Nanobody variants against toxin HigB-2

The target is toxin HigB-2 from Endozoicomonadaceae: MEFVEASIFTKIITQLMSDDDYRAMQEAMIAQPDIGSVIKATGGLRKFRWKLGDSGKRGGVRTIYYWQVSEETFYMLYAYTKNRQKDLTSAEKKVLSELAREFCNE

The starting nanobody, numbered sequentially along its chain, is: QVQLQESGGGLVQPGGSLRLSCAASGYIPGNSKLNWVRQAPGEGREWVSGIRVGDGTTYYADSVKGRFTIARDNVKNTLYLLMDSLKSDDTAVYYCARSTRSPTSGIDLYYWGQGTQVTVSS

Predicted structure:
Amino acid sequence: MEFVEASIFTKIITQLMSDDDYRAMQEAMIAQPDIGSVIKATGGLRKFRWKLGDSGKRGGVRTIYYWQVSEETFYMLYAYTKNRQKDLTSAEKKVLSELAREFCNE
Amino acid sequence: QVQLQESGGGLVQPGGSLRLSCAASGYIPGNSKLNWVRQAPGEGREWVSGIRVGDGTTYYADSVKGRFTIARDNVKNTLYLLMDSLKSDDTAVYYCARSTRSPTSGIDLYYWGQGTQVTVSS
């Protein structure tokens, strides 16, 4: 399983968690590639929540990704915290969906 | 699928030199950029240098200009970083990375190598 990172994702994730925490998140995704829920009308983007430090408290990091099954690849596209943002904006969904179509050979 | 493998890291004294190599397997599209990025202990990743595959244009971070040289061997499909006048501040894991930019979204995607350790100490 291979991980490809959008530059904005790399910037956010290195500010939010340790390398060990990120490795644990990657291992969880490898164990269950469909861990995230499909986001409607995005062409297959998925979202899941990863807990930061405090078990079960305030939420954690929402991670937006695309799982390209045929190439065994995760595209790590975006992340945000629950206290910064409740959900993806319409503009963010549009941009990320356009990017996801490139993975599907637009 | 392109895979990137770094080598050539090691322990060196201040003022010394090293050459890092990054072997790329597979086809590298002409609109790609090949990059060296480093990460010191407890710090975020710092872009060091890049070369545009299509025209060979080179770029350097201010912190390494005049000391580091990026080069590519198109026949061997290998990226190099020649590091001279090394300082303790250059100690880091050095990653080779291929990047592409989405033409529609403008988002950069990074394909990371495994990294090679460079340690500069007396």

All structures and outcomes here are computed rather than measured, and real binding may differ.

1. We begin with arginine in place of the nanobody's Tyr110, in the CDR3 loop, and it is predicted to impair binding. The tyrosine pairs its backbone with that of target Glu5 and rests against target Ser7. With arginine, the complex cannot be modelled reliably. Either residue could make the backbone hydrogen bond, so the side chain probably makes the difference. The starting design remains the current lead.

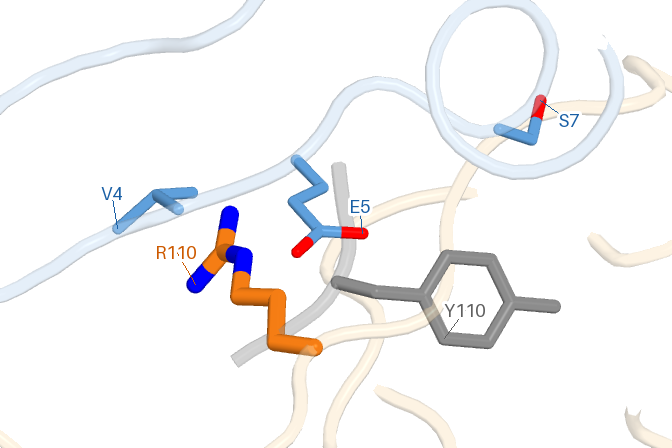
Arginine (orange) in place of Tyr110 (gray), overlaid on the earlier pose, with target Val4, Glu5 and Ser7 in blue. Only one of the repeated predictions is pictured each time, with dashes for its possible hydrogen bonds; the text goes by what most predictions agree on, which may be fewer bonds.

2. Tyrosine in place of Ser102, also in CDR3, is disfavored by the calculation. The serine hydrogen-bonds to Glu102, a helix residue of the target that happens to share its number. The mutant's placement is uncertain, perhaps because tyrosine holds its hydroxyl too far out to make the same bond. We keep serine.

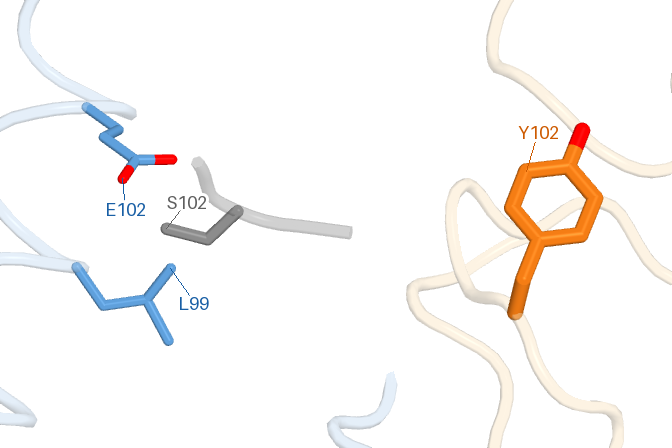
Tyrosine in place of Ser102, overlaid on the earlier pose beside target Leu99 and Glu102.

3. This mutant combines valine in place of Ile107, tyrosine in place of Asp108 and phenylalanine in place of Tyr111, and predicted affinity decreases. In the current lead, these CDR3 residues respectively touch target Leu99, pair with the backbone of target Ser7 and lie against target Val4. The mutant yields no dependable arrangement, and we cannot separate the effects of its edits. None is retained.

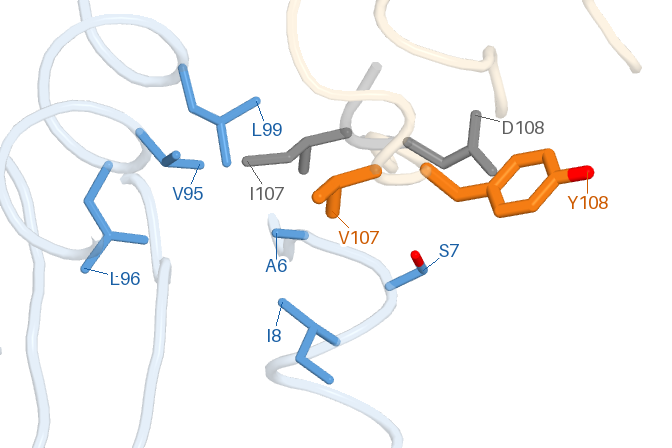
Valine in place of Ile107 and tyrosine in place of Asp108, near target Ser7 and Leu99.

4. Valine in place of Thr100, in CDR3, is predicted to improve binding. Threonine has no consistent partner, whereas valine packs against target Phe103. The two are similar in shape, but valine trades a hydroxyl for a methyl, which plausibly suits the nonpolar ring better. Elsewhere, nanobody Gln39 gains a hydrogen bond to target Asp19, and target Ser7 gains one to the nanobody's Asp108 backbone while losing its packing with Tyr110. This mutant becomes the current lead.

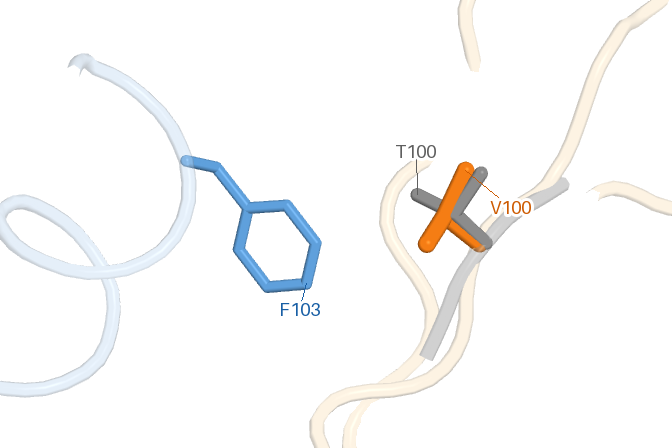
Valine in place of Thr100, beside target Phe103.

5. With lysine in place of Val100 and methionine in place of Arg101, predicted affinity decreases sharply. Valine sits against target Phe103, which the arginine only grazes. The new contacts cannot be read with confidence. A charge at a nonpolar contact is a likely cost, although methionine may contribute, and both edits are dropped.

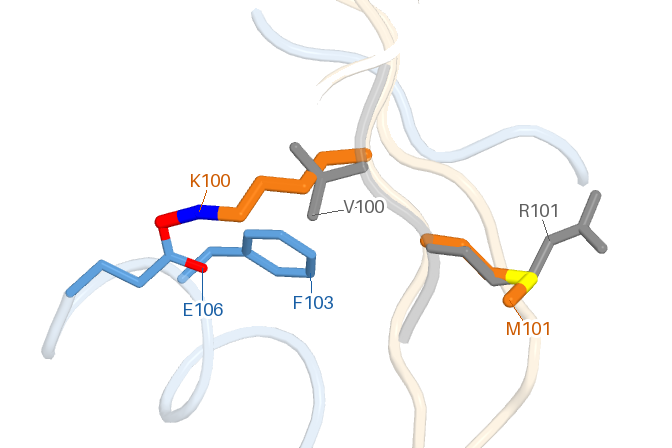
Lysine in place of Val100 and methionine in place of Arg101, near target Phe103 and Glu106.

6. Leucine in place of Ile107 is disfavored by the calculation. In the current lead, isoleucine reaches target Ala6, Ile8 and Leu99. Leucine keeps Leu99 but exchanges the others for Val95. The hydrogen bond from nanobody Thr104 to target Glu102 also goes, as does the added one from Asp108 to target Ser7, and gains elsewhere apparently fail to compensate. Where the side chain branches seems to matter for seating the loop, and isoleucine stays.

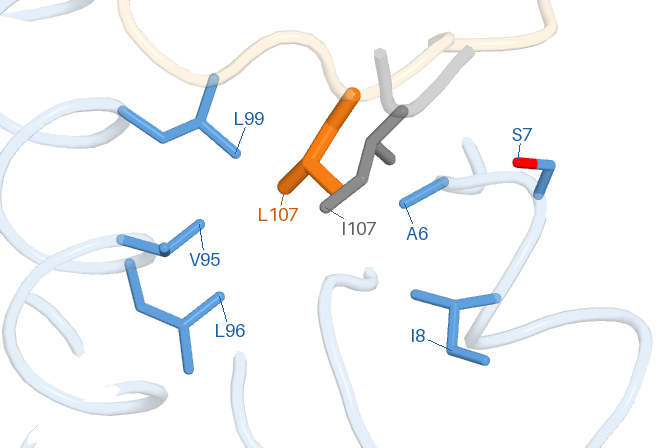
Leucine in place of Ile107, among target Ala6, Ile8, Val95 and Leu99.

7. Arginine in place of Ser105, in CDR3, is predicted to impair binding severely. The serine just brushes Val95 and Leu99 on the target's helix, and the mutant finds no settled position. A long, charged side chain may be hard to accommodate beside those nonpolar residues. The current lead stands.

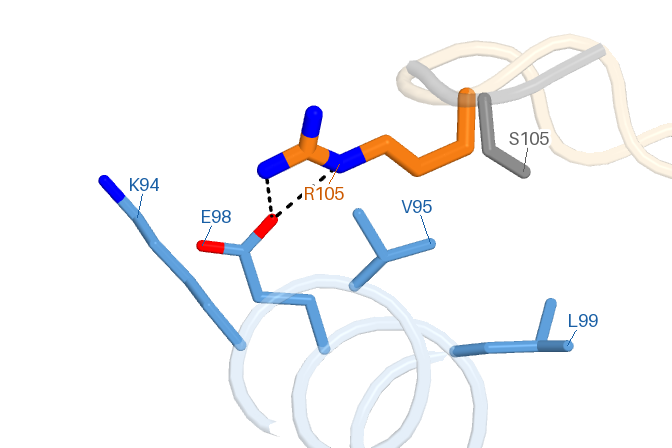
Arginine in place of Ser105, near target Lys94, Val95, Glu98 and Leu99.

8. Asparagine in place of Tyr110 leaves predicted affinity about unchanged. The backbone hydrogen bond to target Glu5 survives, and nanobody Arg45 gains a salt bridge to that same glutamate. The ring therefore seems dispensable in this setting, although the earlier arginine mutant warns against assuming that any side chain will do. We continue with tyrosine.

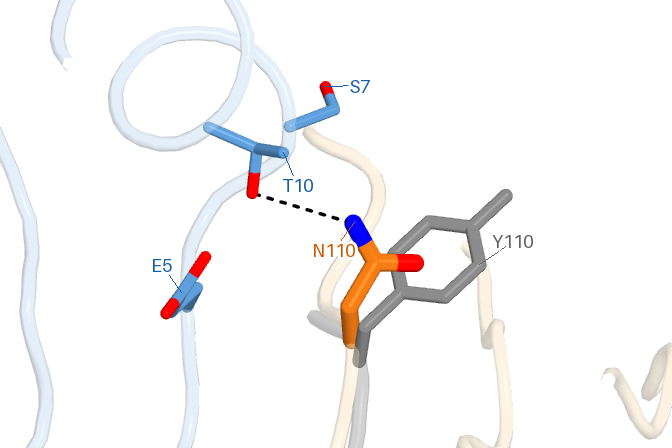
Asparagine in place of Tyr110, near target Glu5, Ser7 and Thr10.

9. Histidine in place of Leu109, in CDR3, is strongly disfavored by the calculation. Leucine nestles between Ala6 and Tyr75 on the target's strands and Leu99 and Phe103 on its helix. No trustworthy complex emerges with histidine, whose flat, polar ring is presumably a poor match for this largely hydrophobic site. The edit is set aside.

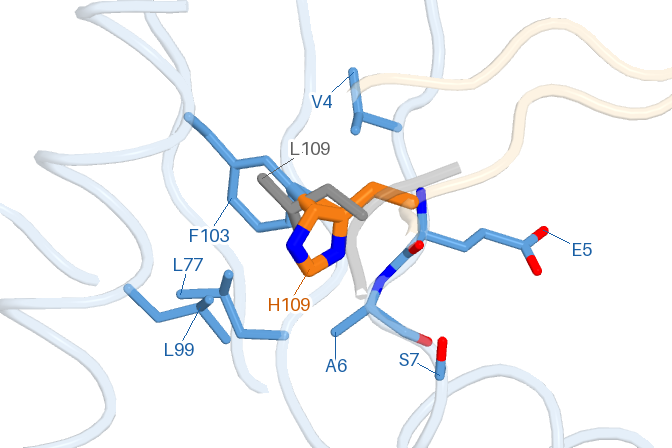
Histidine in place of Leu109, among target Ala6, Leu77, Leu99 and Phe103.

10. With serine in place of Leu109, predicted affinity decreases greatly. Again the nanobody cannot be placed with confidence. Serine is small and polar, so it would probably leave empty the space that leucine fills between target Ala6, Leu99 and Phe103. Together with histidine, it suggests a need for nonpolar bulk here. We keep the current lead.

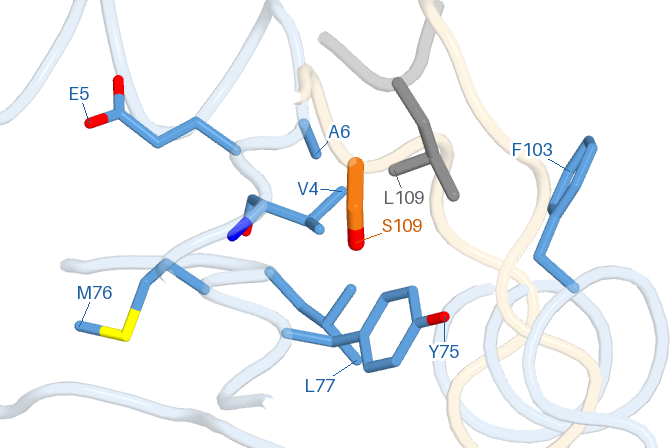
Serine in place of Leu109, overlaid on the earlier pose near target Ala6, Tyr75 and Phe103.

11. Proline in place of Val100 is predicted to impair binding greatly. Valine's contact with target Phe103 gives way to an uncertain arrangement. Proline is also nonpolar, but it restricts the backbone and lacks an amide hydrogen, so it may distort the loop. Valine stays.

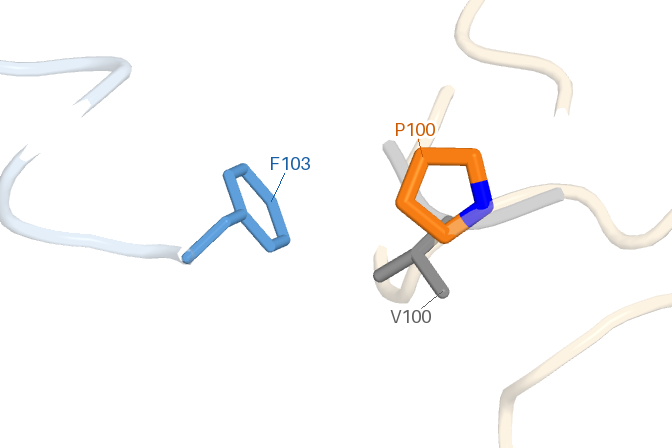
Proline in place of Val100, overlaid on the earlier pose beside target Phe103.

12. Aspartate in place of Ser105 is heavily disfavored by the calculation. Serine lies at the edge of target Val95 and Leu99, while aspartate's contacts are unresolved. Both signs of charge have now fared badly here, which suggests that this nonpolar surface resists charge itself. The edit is dropped.

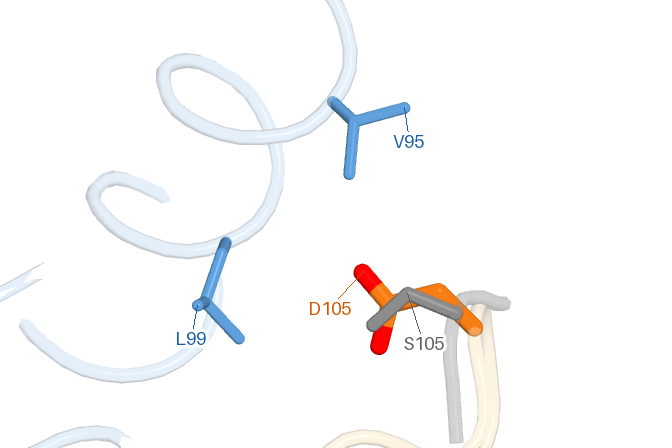
Aspartate in place of Ser105, beside target Val95 and Leu99.

13. With threonine in place of Val100, asparagine in place of Asp108 and histidine in place of Tyr111, predicted affinity decreases steeply. The replaced residues meet, in order, target Phe103, Ser7, and the strand residues Val4 and Tyr75. The mutant has no reliable fit. Threonine reverses an edit favored earlier and probably explains part of the loss, but we cannot apportion the rest. The current lead is unchanged.

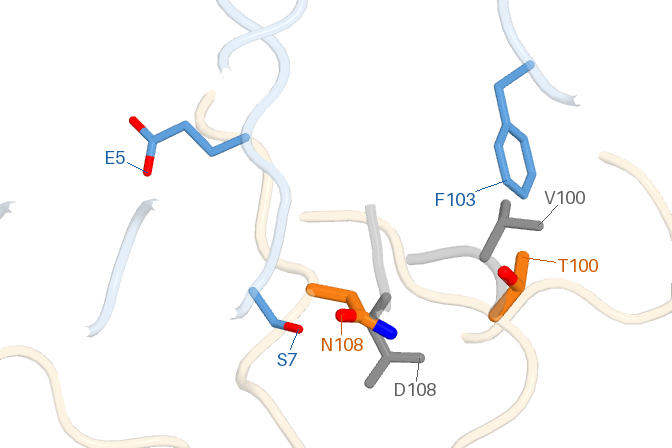
Asparagine in place of Asp108 and threonine in place of Val100, overlaid on the earlier pose near target Glu5, Ser7 and Phe103.

14. Arginine in place of Pro103, with isoleucine in place of Leu109, is favored by the calculation. The CDR3 proline only skims target Glu102, whereas arginine hydrogen-bonds to it through the backbone, possibly using the amide hydrogen that proline lacks. Isoleucine keeps target Ala6, Leu99 and Phe103 but loses Tyr75. Nanobody Tyr110 settles back against target Ser7, and framework Trp112 gains a hydrogen bond to target Glu5. Neither edit can be credited alone, and both enter the current lead.

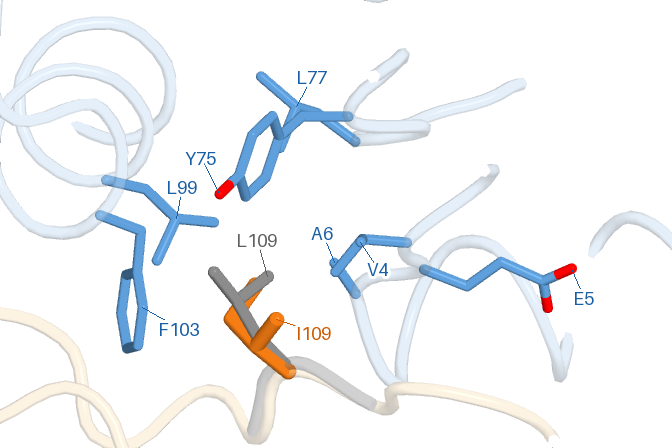
Isoleucine in place of Leu109, among target Ala6, Tyr75, Leu99 and Phe103.

15. Tyrosine in place of Asp108, with asparagine in place of Tyr110, is predicted to impair binding severely. These positions pair with the backbone of target Ser7 and Glu5, and we cannot tell where the mutant sits. Asparagine was tolerated in an earlier background, and both mutants with tyrosine at 108 are disfavored, so suspicion falls on that tyrosine, without proof. Neither edit is kept.

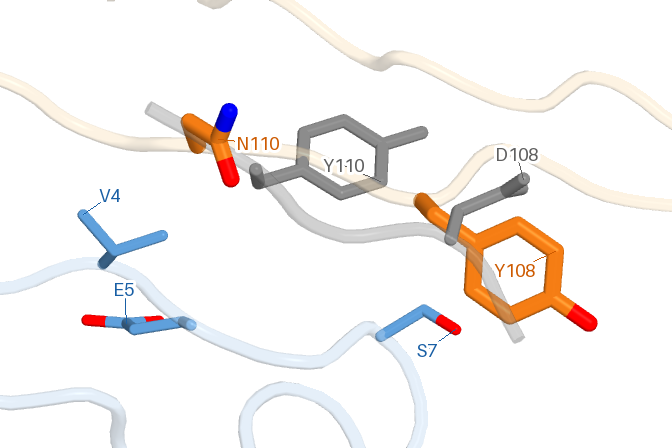
Tyrosine in place of Asp108 and asparagine in place of Tyr110, overlaid on the earlier pose near target Val4, Glu5 and Ser7.

16. With serine in place of Gly54, threonine in place of Ser105 and methionine in place of Ile109, predicted affinity increases. Position 54, in CDR2, has no lasting target contact before or after. Threonine, with its extra methyl, turns a glancing touch into packing against target Val95, Glu98 and Leu99. The longer, flexible methionine keeps isoleucine's partners and adds target Val4 and Glu5. The nanobody's Thr104 backbone gains a hydrogen bond to target Glu102, while Asp108 loses its added bond to target Ser7. Fuller packing is a plausible explanation, though no edit is isolated. All three join the current lead.

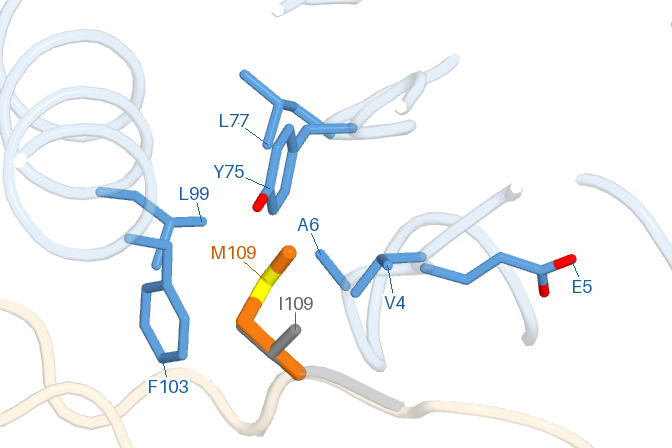
Methionine in place of Ile109, among target Val4, Glu5, Ala6, Leu99 and Phe103.

17. Glutamate in place of Arg101, with isoleucine in place of Met109, is disfavored by the calculation. Arginine lightly touches target Glu102 and Phe103, while glutamate brushes only Glu102, whose like charge may repel it. Isoleucine gives up target Val4 and Glu5, and nanobody Ile107 loses target Ala6. Either edit could be responsible, and neither is carried forward.

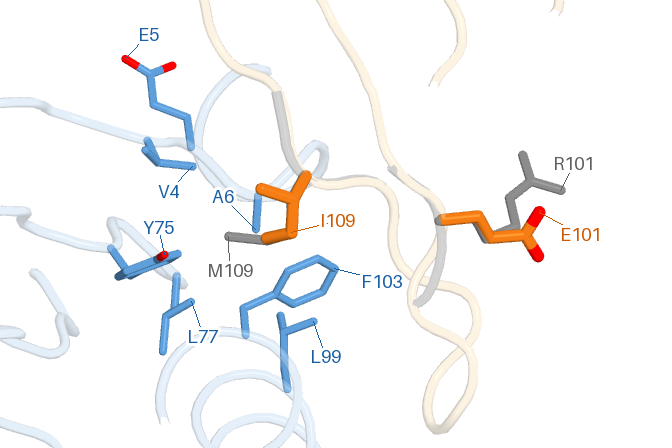
Isoleucine in place of Met109 and glutamate in place of Arg101, with target Val4, Glu5, Ala6 and Phe103.

The best design overall is mutant 16, which the calculation favors far above the start. It carries Ser54, Val100, Arg103, Thr105 and Met109, and its interface is modelled with confidence.

Its sequence is: QVQLQESGGGLVQPGGSLRLSCAASGYIPGNSKLNWVRQAPGEGREWVSGIRVSDGTTYYADSVKGRFTIARDNVKNTLYLLMDSLKSDDTAVYYCARSVRSRTTGIDMYYWGQGTQVTVSS

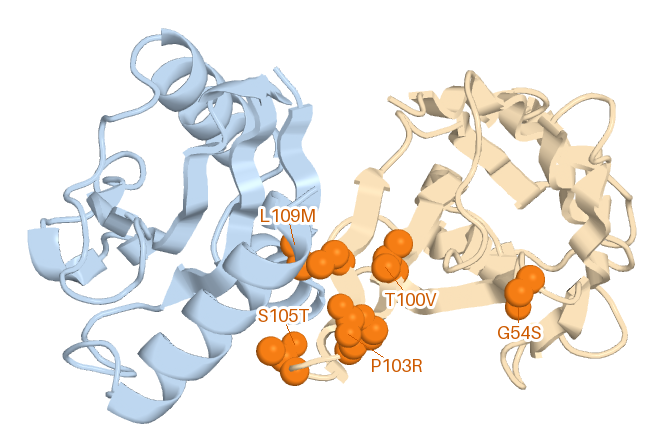
The final complex, with the target pale blue, the nanobody pale orange and side chains that differ from the start as orange spheres.

So what does this target want from a binder? The predictions favor a CDR3 that lays well-fitted, uncharged side chains across the target's strand and helix. That means valine at 100 against target Phe103, a compact threonine at 105 against Val95 and Leu99, and isoleucine at 107 against Ala6 and Leu99. Position 109 calls for a sizeable nonpolar residue, methionine in the best design, and Tyr111 covers target Val4.

The predictions also favor hydrogen bonds around this core. Nanobody Ser102, Thr104 and the backbone at 103 converge on target Glu102, the backbones at 108 and 110 pair with target Ser7 and Glu5, and Trp112 adds a bond to Glu5. They disfavor charge at 105, polar residues at 109, proline at 100, tyrosine at 102, leucine at 107 and arginine at 110. Lysine at 100, glutamate at 101 and tyrosine at 108 also look risky, though each appears only alongside other edits.